# Design review: a helical minibinder against MraZ

The surface covered by the binder centred on a short helix of the target, where exposed leucines, alanines and a glycine formed a nonpolar patch bordered by an arginine and a lysine. The target's N-terminus lay to one side. The target was the transcriptional regulator MraZ from an Alphaproteobacteria bacterium, and the binder was an 88-residue helical miniprotein.

Target sequence: MALFTSTHLNRLDKKGRVSVPALWRLGLAKNSFNGIVVLPSYRARAIEGCGYDRLERLNELLQTPGAMSDTARGHAEAMMAKVETLQFDTEGRVVLPRSLSEYAGIAGEALFVGLGPIFEIWEPGGHGRHYSSAEERARTDQPSLRDIGLMGPKT

Starting binder sequence: MTKREKKLAKLLSEIGITFFGIFIKDVGEEKLAKKSLSEVKKLFYEFVKKEKDFLKEKTYEVAKELGYTDEEVDIVMKSLLEKLKAAI

Co-folded model of the target and the binder:
């Protein structure tokens, strides 16, 4: 399990490339895919992200009979349909797909927010408004990569 | 502590946490959940020792971005291994 901590503000270049925090990339060094997994957040105008190992875990759960409730399976399938894999270039940058940057309102700067097993990528002002204007709501009936650990296989 | 000692201690802490994350993935959370703390400490030390060259090479790549020289990484890697050995 990669451990994503701290908050990092990084600039996008004209091609939409953005550096992923250096220690996060170190933590992903043994992953079979040299990059990150992302999807549009169902909970906010932001991007959720994780390492490829978490996507592999989700796929294992989907392939294991009885490993998850019907609700959890529906969420997992919805997330699987939306995920994109973003490969690191030689300088540790990824290209944010235009659809994701537009969804999140990201233009010149992206705020990487570590949350432990996953991270988020925000437009910096949007992050401030989201957390300053409303308390984080109790978990909703919406898919999130953070829920993969809570799906807890018994195997 | 000196300014340099604080700088190196910061890297030591950061890579220690990061390497533990890599170790958990490599062994598997389910296998580790069944082991005592003492067993986990020993396994982690053995993991870092076994993977030392790989971990060091990857650390050189990212530490340069963070403002650390290869020599500073070497010092920190040695200190990490000594600290982990002492903890078992």
């Amino acid at each position: 399990m990669a451990l994503f901590t701290s908050t990092h503000l990084n600039r996008l270049d004209k091609k939409g490339r953005v550096s992923v925090p250096a220690l996060w990339r170190l933590g992903l060094a043994k992953n079979s895919f040299n990059g990150i997994v992302v999807l549009p957040s169902y909970r906010a105008r932001a991007i959720e992200g994780c390492g490829y190992d978490r996507l592999e875990r989700l796929n294992e759960l989907l392939q294991t009979p009885g490993a998850m409730s019907d609700t959890a399976r529906g969420h997992a399938e919805a997330m699987m349909a939306k995920v994109e894999t973003l490969q690191f270039d030689t300088e540790g940058r990824v290209v944010l797909p235009r659809s994701l940057s537009e969804y999140a309102g990201i233009a010149g700067e992206a705020l990487f927010v570590g949350l432990g097993p996953i991270f988020e990528i925000w437009e910096p002002g949007g992050h401030g408004r989201h957390y300053s204007s409303a308390e984080e709501r109790a978990r909703t009936d919406q898919p999130s990569l953070r829920d993969i650990g809570l799906m807890g296989p018994k195997t | 502590m000196t300014k340099r000692e604080k700088k190196l201690a910061k890297l030591l802490s950061e890579i220690g946490i990061t390497f533990f994350g890599i170790f958990i993935k490599d062994v598997g959370e389910e296998k580790l959940a069944k082991k005592s703390l003492s067993e986990v400490k020993k396994l982690f030390y053995e993991f870092v020792k076994k993977e030392k060259d790989f971990l060091k090479e990857k650390t050189y790549e990212v530490a340069k971005e963070l403002g650390y020289t290869d020599e500073e990484v070497d010092i920190v890697m040695k200190s990490l291994l000594e600290k982990l050995k002492a903890a078992i």

All structures and outcomes were computed rather than measured, with each sequence change judged from its predicted interface.

At the start, the binder's first and third helices covered target Ala22, Leu23, Leu26, Gly27 and Ala29, while acidic binder side chains paired with target Arg25, Lys30 and Arg57. Each step made one replacement in the baseline, meaning the best design up to that point.

## Step 1: threonine 18 to phenylalanine

Replacing threonine 18 with phenylalanine had a strongly negative predicted effect. Thr18, in the binder's first helix, had rested against target Leu26. With Phe18 the binder could not be placed reliably, so its contacts were unknown, although the ring may have been too bulky for this site. The starting design remained the baseline.

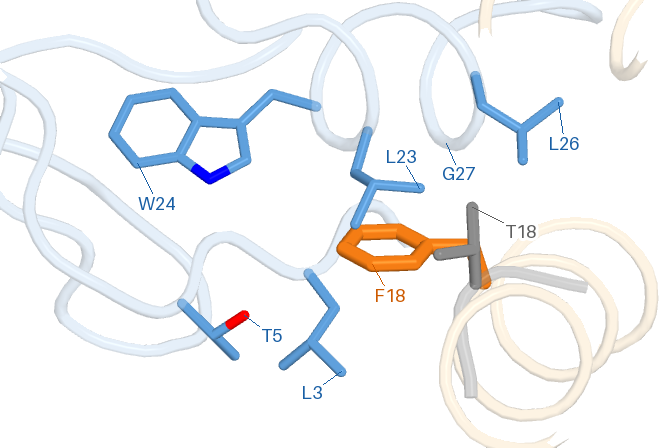
Threonine 18 to phenylalanine, with the old side chain in gray, the new one in orange and target residues, including Leu23, Leu26 and Gly27, in blue. These views use one predicted model apiece and draw its polar contacts as dashes; the text goes by what most predictions agree on, which may be fewer bonds.

## Step 2: glutamate 30 to aspartate

The predicted effect of changing glutamate 30 to aspartate was neutral. Glu30, in the binder's second helix, had formed a salt bridge with target Arg57, whereas the shorter Asp30 made no consistent contact. That bridge therefore seemed to contribute little. The replacement was not kept.

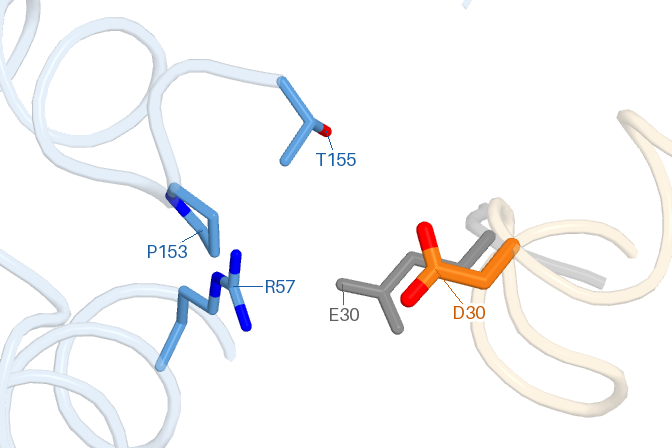
Glutamate 30 to aspartate, shown with target Arg57, Pro153 and Thr155.

## Step 3: threonine 18 to valine

For threonine 18 to valine, the predicted effect was positive. Val18 kept the contact with target Leu26 and also reached Leu23. Valine has nearly the shape of threonine but carries a methyl in place of the hydroxyl, which probably suited the two leucines without demanding more room. This design became the baseline.

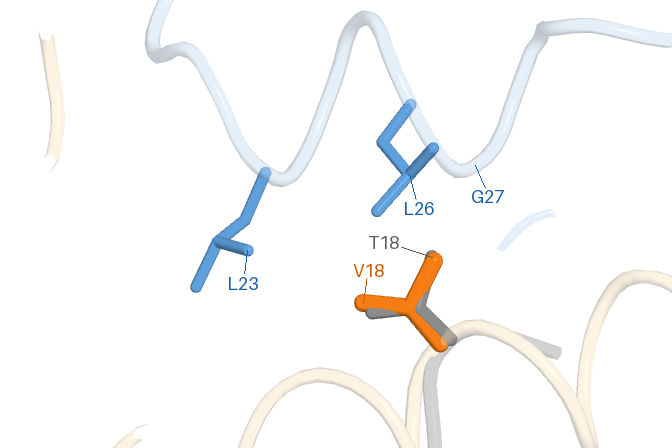
Threonine 18 to valine, beside target Leu23, Leu26 and Gly27.

## Step 4: threonine 59 to tyrosine

Changing threonine 59 to tyrosine produced a negative predicted effect. From the binder's third helix, Thr59 had only grazed target Leu26. Tyr59 lay against that leucine, as binder Lys58 now did too, but binder Phe19 lost it, and binder Phe54 and Lys58 both lost target Ala29. The ring appeared to win its contact by unsettling its neighbours, and Thr59 was retained.

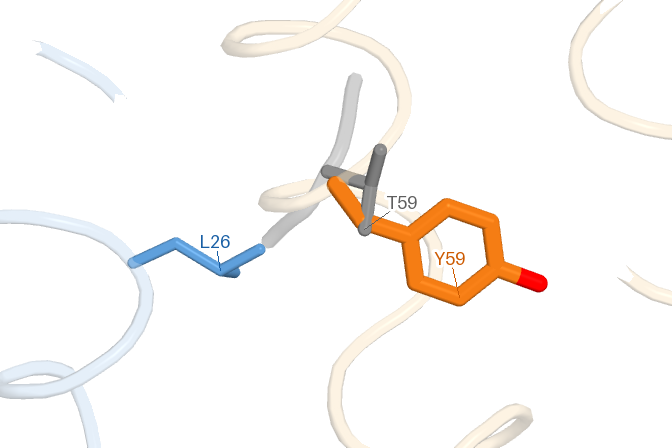
Threonine 59 to tyrosine, next to target Leu26.

## Step 5: valine 18 to leucine

The replacement of valine 18 with leucine was strongly negative in its predicted effect. Leu18 still met target Leu23 and Leu26 and added Gly27, while binder Lys25 gained packing against target Asn31. However, binder Ile22 lost target Gly27, binder Asp26 lost its salt bridge to target Lys30, and binder Lys58 lost target Ala29. The longer side chain plausibly wedged the surrounding surfaces apart. Val18 stayed.

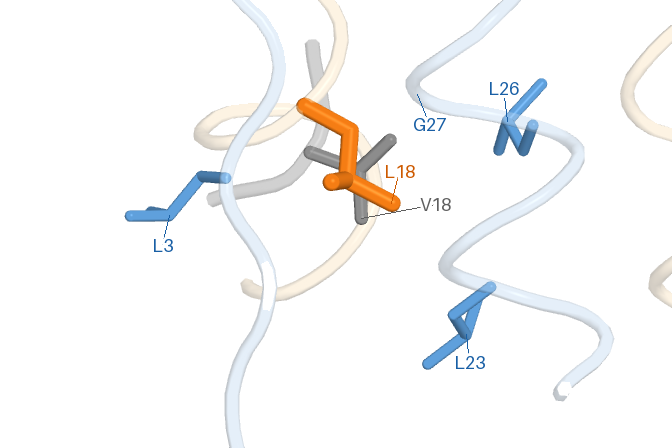
Valine 18 to leucine, among target Leu3, Leu23, Leu26 and Gly27.

## Step 6: phenylalanine 47 to tyrosine

Exchanging phenylalanine 47 for tyrosine had no appreciable predicted effect. In the baseline, Phe47 of the binder's third helix leaned on target Lys30, which Tyr47 only brushed. Neither the added hydroxyl nor the looser contact seemed to matter much, and the baseline was unchanged.

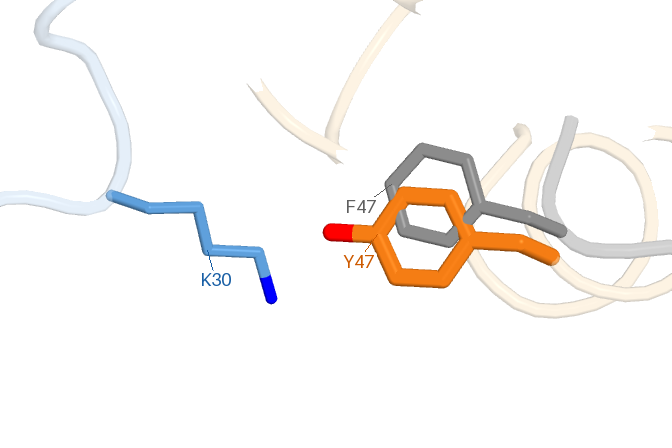
Phenylalanine 47 to tyrosine, shown with target Lys30.

## Step 7: threonine 59 to aspartate

A large negative predicted effect followed the change of threonine 59 to aspartate. Thr59 had made only marginal contact with target Leu26, yet the variant gave no dependable bound arrangement. A charge beside that leucine may have been costly to bury, or aspartate may have weakened the binder's helix, but there were no contacts to confirm either reading. The replacement was discarded.

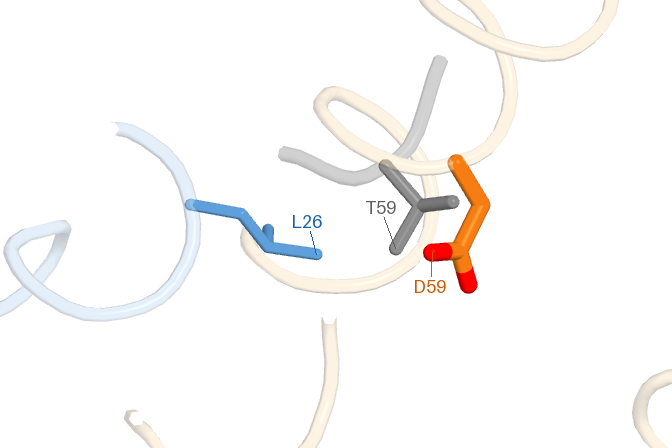
Threonine 59 to aspartate, with the variant overlaid on the earlier design's pose beside target Leu26.

## Step 8: glutamate 14 to phenylalanine

With glutamate 14 changed to phenylalanine, the predicted effect was strongly negative. Both side chains contacted target Leu23 from the binder's first helix, but with Phe14 present, binder Val18 no longer did. The ring may have competed for the same leucine, although this alone hardly explained so large a penalty. Glu14 was retained.

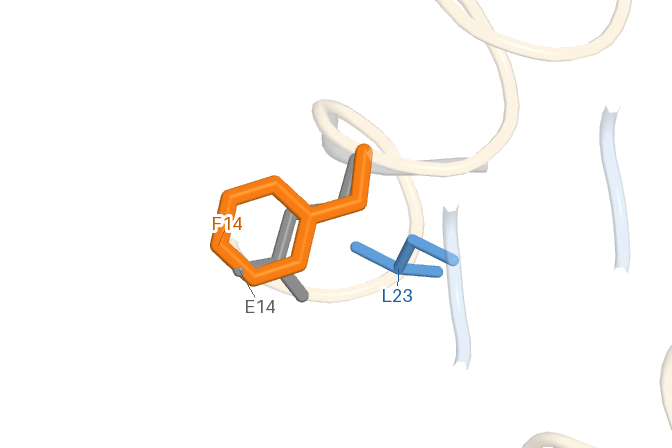
Glutamate 14 to phenylalanine, next to target Leu23.

## Step 9: glutamate 29 to lysine

Glutamate 29 to lysine was predicted to be neutral. In the binder's second helix, the old and new side chains alike only skimmed target Met1. Tolerance of a full charge reversal suggested that charge mattered little at this edge of the interface. The baseline stood.

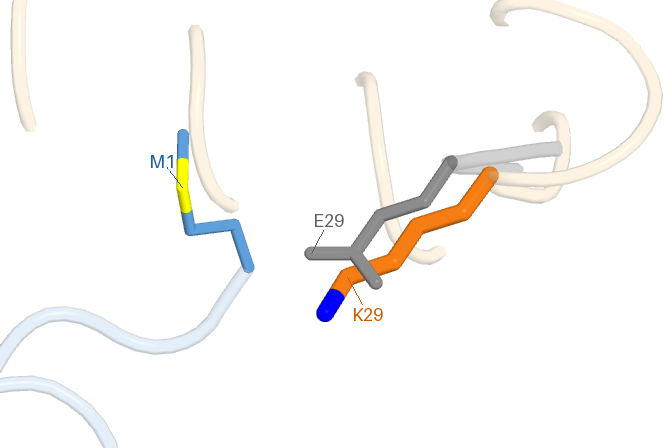
Glutamate 29 to lysine, shown with target Met1.

## Step 10: lysine 25 to glycine

Replacing lysine 25 with glycine had a positive predicted effect. Lys25, late in the binder's first helix, had hydrogen-bonded to target Asn31 and lain against target Asp53, whereas Gly25 made only glancing contact with target Met1. These contacts did not explain the gain, though removing a long side chain may have let the helix end settle more comfortably. Gly25 joined Val18 in the baseline.

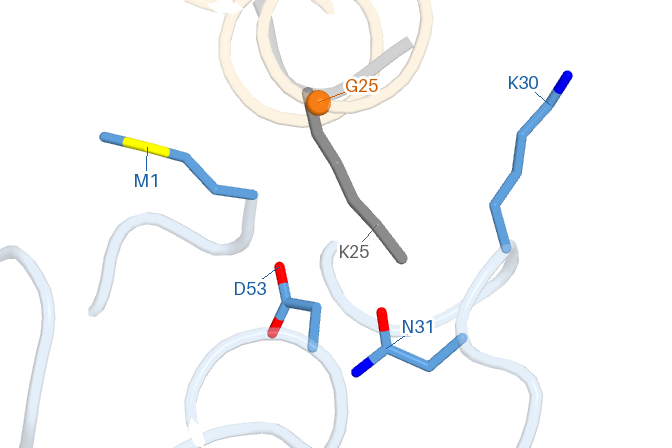
Lysine 25 to glycine, with target Met1, Lys30, Asn31 and Asp53.

## Step 11: valine 18 to phenylalanine

The predicted effect of valine 18 to phenylalanine was strongly negative. Phe18 kept target Leu23 and Leu26 and extended to Trp24 and Gly27, while binder Ile15 and Val62 gained contact with target Leu26. Touching more of the target evidently did not amount to a better fit. As in step 1, the ring was probably too large, and Val18 remained.

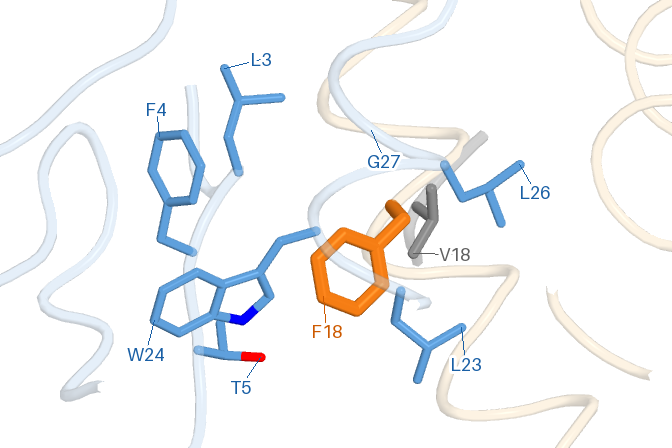
Valine 18 to phenylalanine, with target residues including Leu23, Trp24, Leu26 and Gly27.

## Step 12: valine 18 to tyrosine

Changing valine 18 to tyrosine gave a negative predicted effect. Tyr18 contacted target Leu3, Leu23, Trp24 and Gly27 and hydrogen-bonded to target Thr5, but gave up Leu26. Binder Ile15 and Val62 picked up that leucine, Val62 also reached target Leu23, and binder Ile24 lost target Met1. The hydrogen bond may have offset part of the cost of a ring, which would explain a milder penalty than with phenylalanine. The replacement was not carried forward.

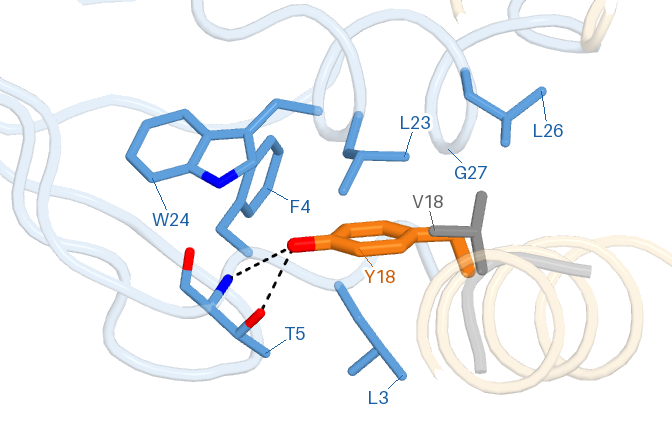
Valine 18 to tyrosine, with target residues including Leu3, Thr5, Leu23, Trp24 and Gly27.

## Step 13: phenylalanine 19 to methionine

For phenylalanine 19 to methionine, the predicted effect was negative. Phe19, in the binder's first helix, had sat against target Leu26, which Met19 scarcely reached. New contacts from binder Val62 to target Leu23 and Leu26 did not compensate. A rigid ring probably covered this leucine better than a flexible chain could, and Phe19 stayed.

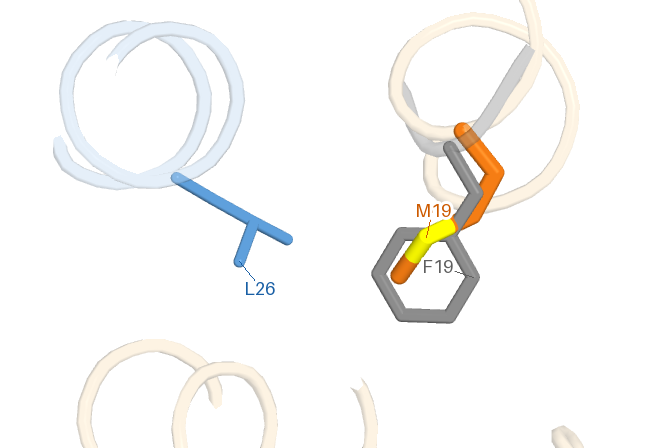
Phenylalanine 19 to methionine, beside target Leu26.

## Step 14: glutamate 65 to arginine

Turning glutamate 65 into arginine had a large negative predicted effect. Glu65, in the binder's third helix, had contacted target Ala22 and formed a salt bridge with target Arg25. Arg65 paired with target Glu91 instead, but brought its positive charge close to Arg25. Elsewhere, binder Val62 gained target Leu23 and Leu26, and binder Ile24 lost target Met1. Trading attraction for repulsion at Arg25 likely outweighed the new bridge. The baseline kept Glu65.

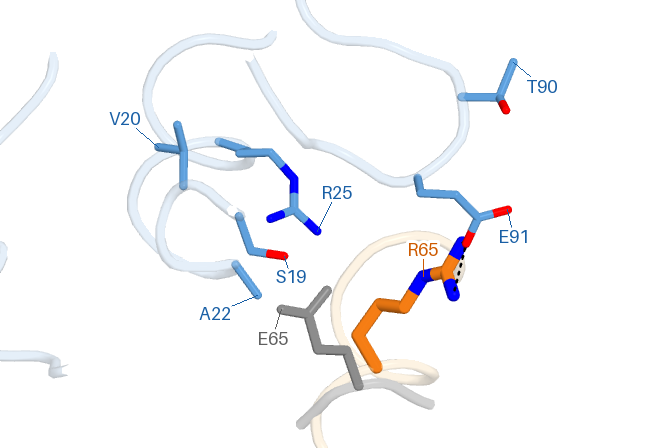
Glutamate 65 to arginine, with target residues including Ala22, Arg25 and Glu91.

## Step 15: glycine 21 to tyrosine

A positive predicted effect came from changing glycine 21 to tyrosine. Gly21, in the binder's first helix, had offered only a backbone hydrogen bond to the backbone of target Met1. Tyr21 preserved it and laid its side chain against target Met1 and Leu3. Binder Ile22 gained its own backbone hydrogen bond to Met1, binder Phe47 met target Lys30, and binder Val62 met target Leu26. The ring probably filled free space beside the target's nonpolar N-terminal side chains and steadied that segment. This design became the baseline.

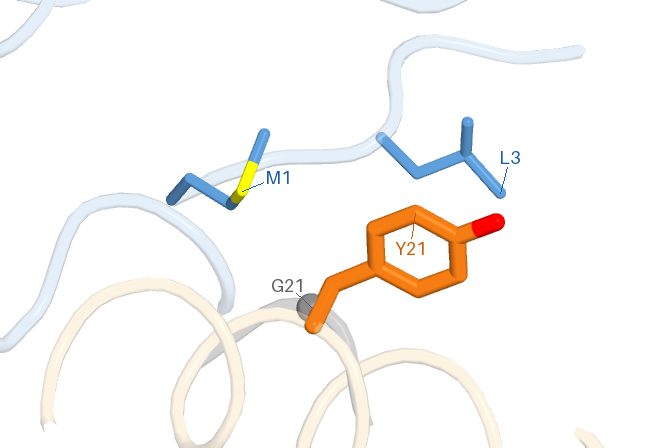
Glycine 21 to tyrosine, beside target Met1 and Leu3.

## Step 16: glutamate 14 to arginine

The predicted effect of glutamate 14 to arginine was neutral. Arg14 lay against target Leu23 just as Glu14 had, suggesting that the contact relied on the flexible carbon stem common to both, whatever the charge at its tip. The replacement was not adopted.

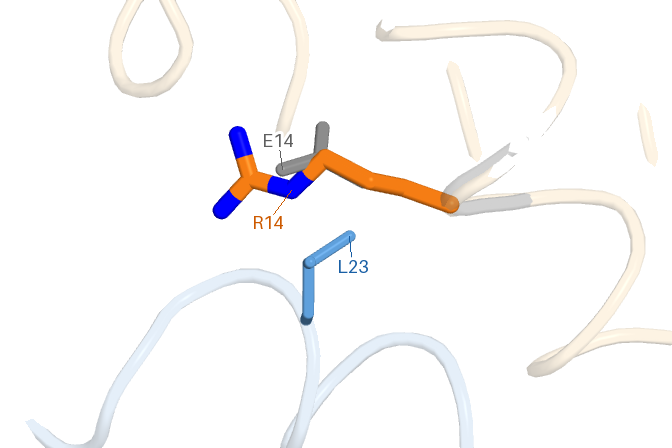
Glutamate 14 to arginine, next to target Leu23.

## The final design: threonine 18 to valine, glycine 21 to tyrosine and lysine 25 to glycine

The best design was the baseline from step 15, carrying Val18, Tyr21 and Gly25. Relative to the start, their combined predicted effect was strongly positive, and the interface was modelled with confidence.

Final binder sequence: MTKREKKLAKLLSEIGIVFFYIFIGDVGEEKLAKKSLSEVKKLFYEFVKKEKDFLKEKTYEVAKELGYTDEEVDIVMKSLLEKLKAAI

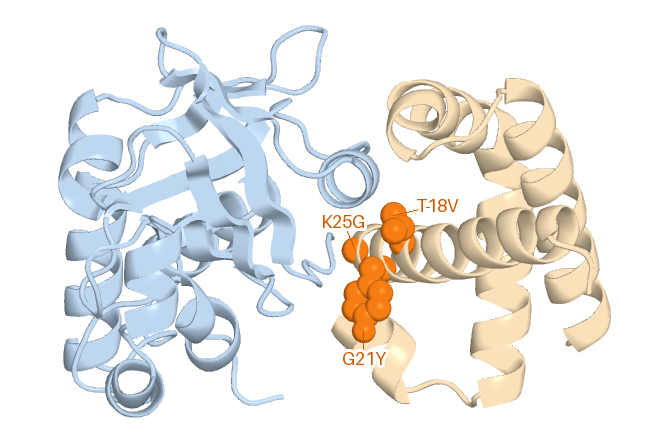
The whole final complex, with the target in pale blue, the binder in pale orange and the side chains that differ from the start as orange spheres.

The predictions favored closely fitted nonpolar cover for target Leu26, supplied in the final design by binder Val18, Phe19 and Val62. Position 18 did best with compact valine, and position 19 preferred its ring to methionine. Binder Ile22, Phe54 and Leu66 extended the cover along the target helix but, like Val62, were never varied. Near the target's N-terminus, the predictions favored tyrosine at binder position 21 and glycine over lysine at 25.

At the border, they favored an acidic side chain at binder position 65, facing target Arg25. Binder Asp26 and Glu51 paired similarly with target Lys30, though neither was tested, while binder positions 29, 30 and 47 tolerated the replacements tried. Binder position 14 accepted a long, flexible side chain of either charge. The choices to avoid, according to the predictions, were leucine or an aromatic ring at 18, phenylalanine at 14, tyrosine or aspartate in place of Thr59, and a positive charge at 65.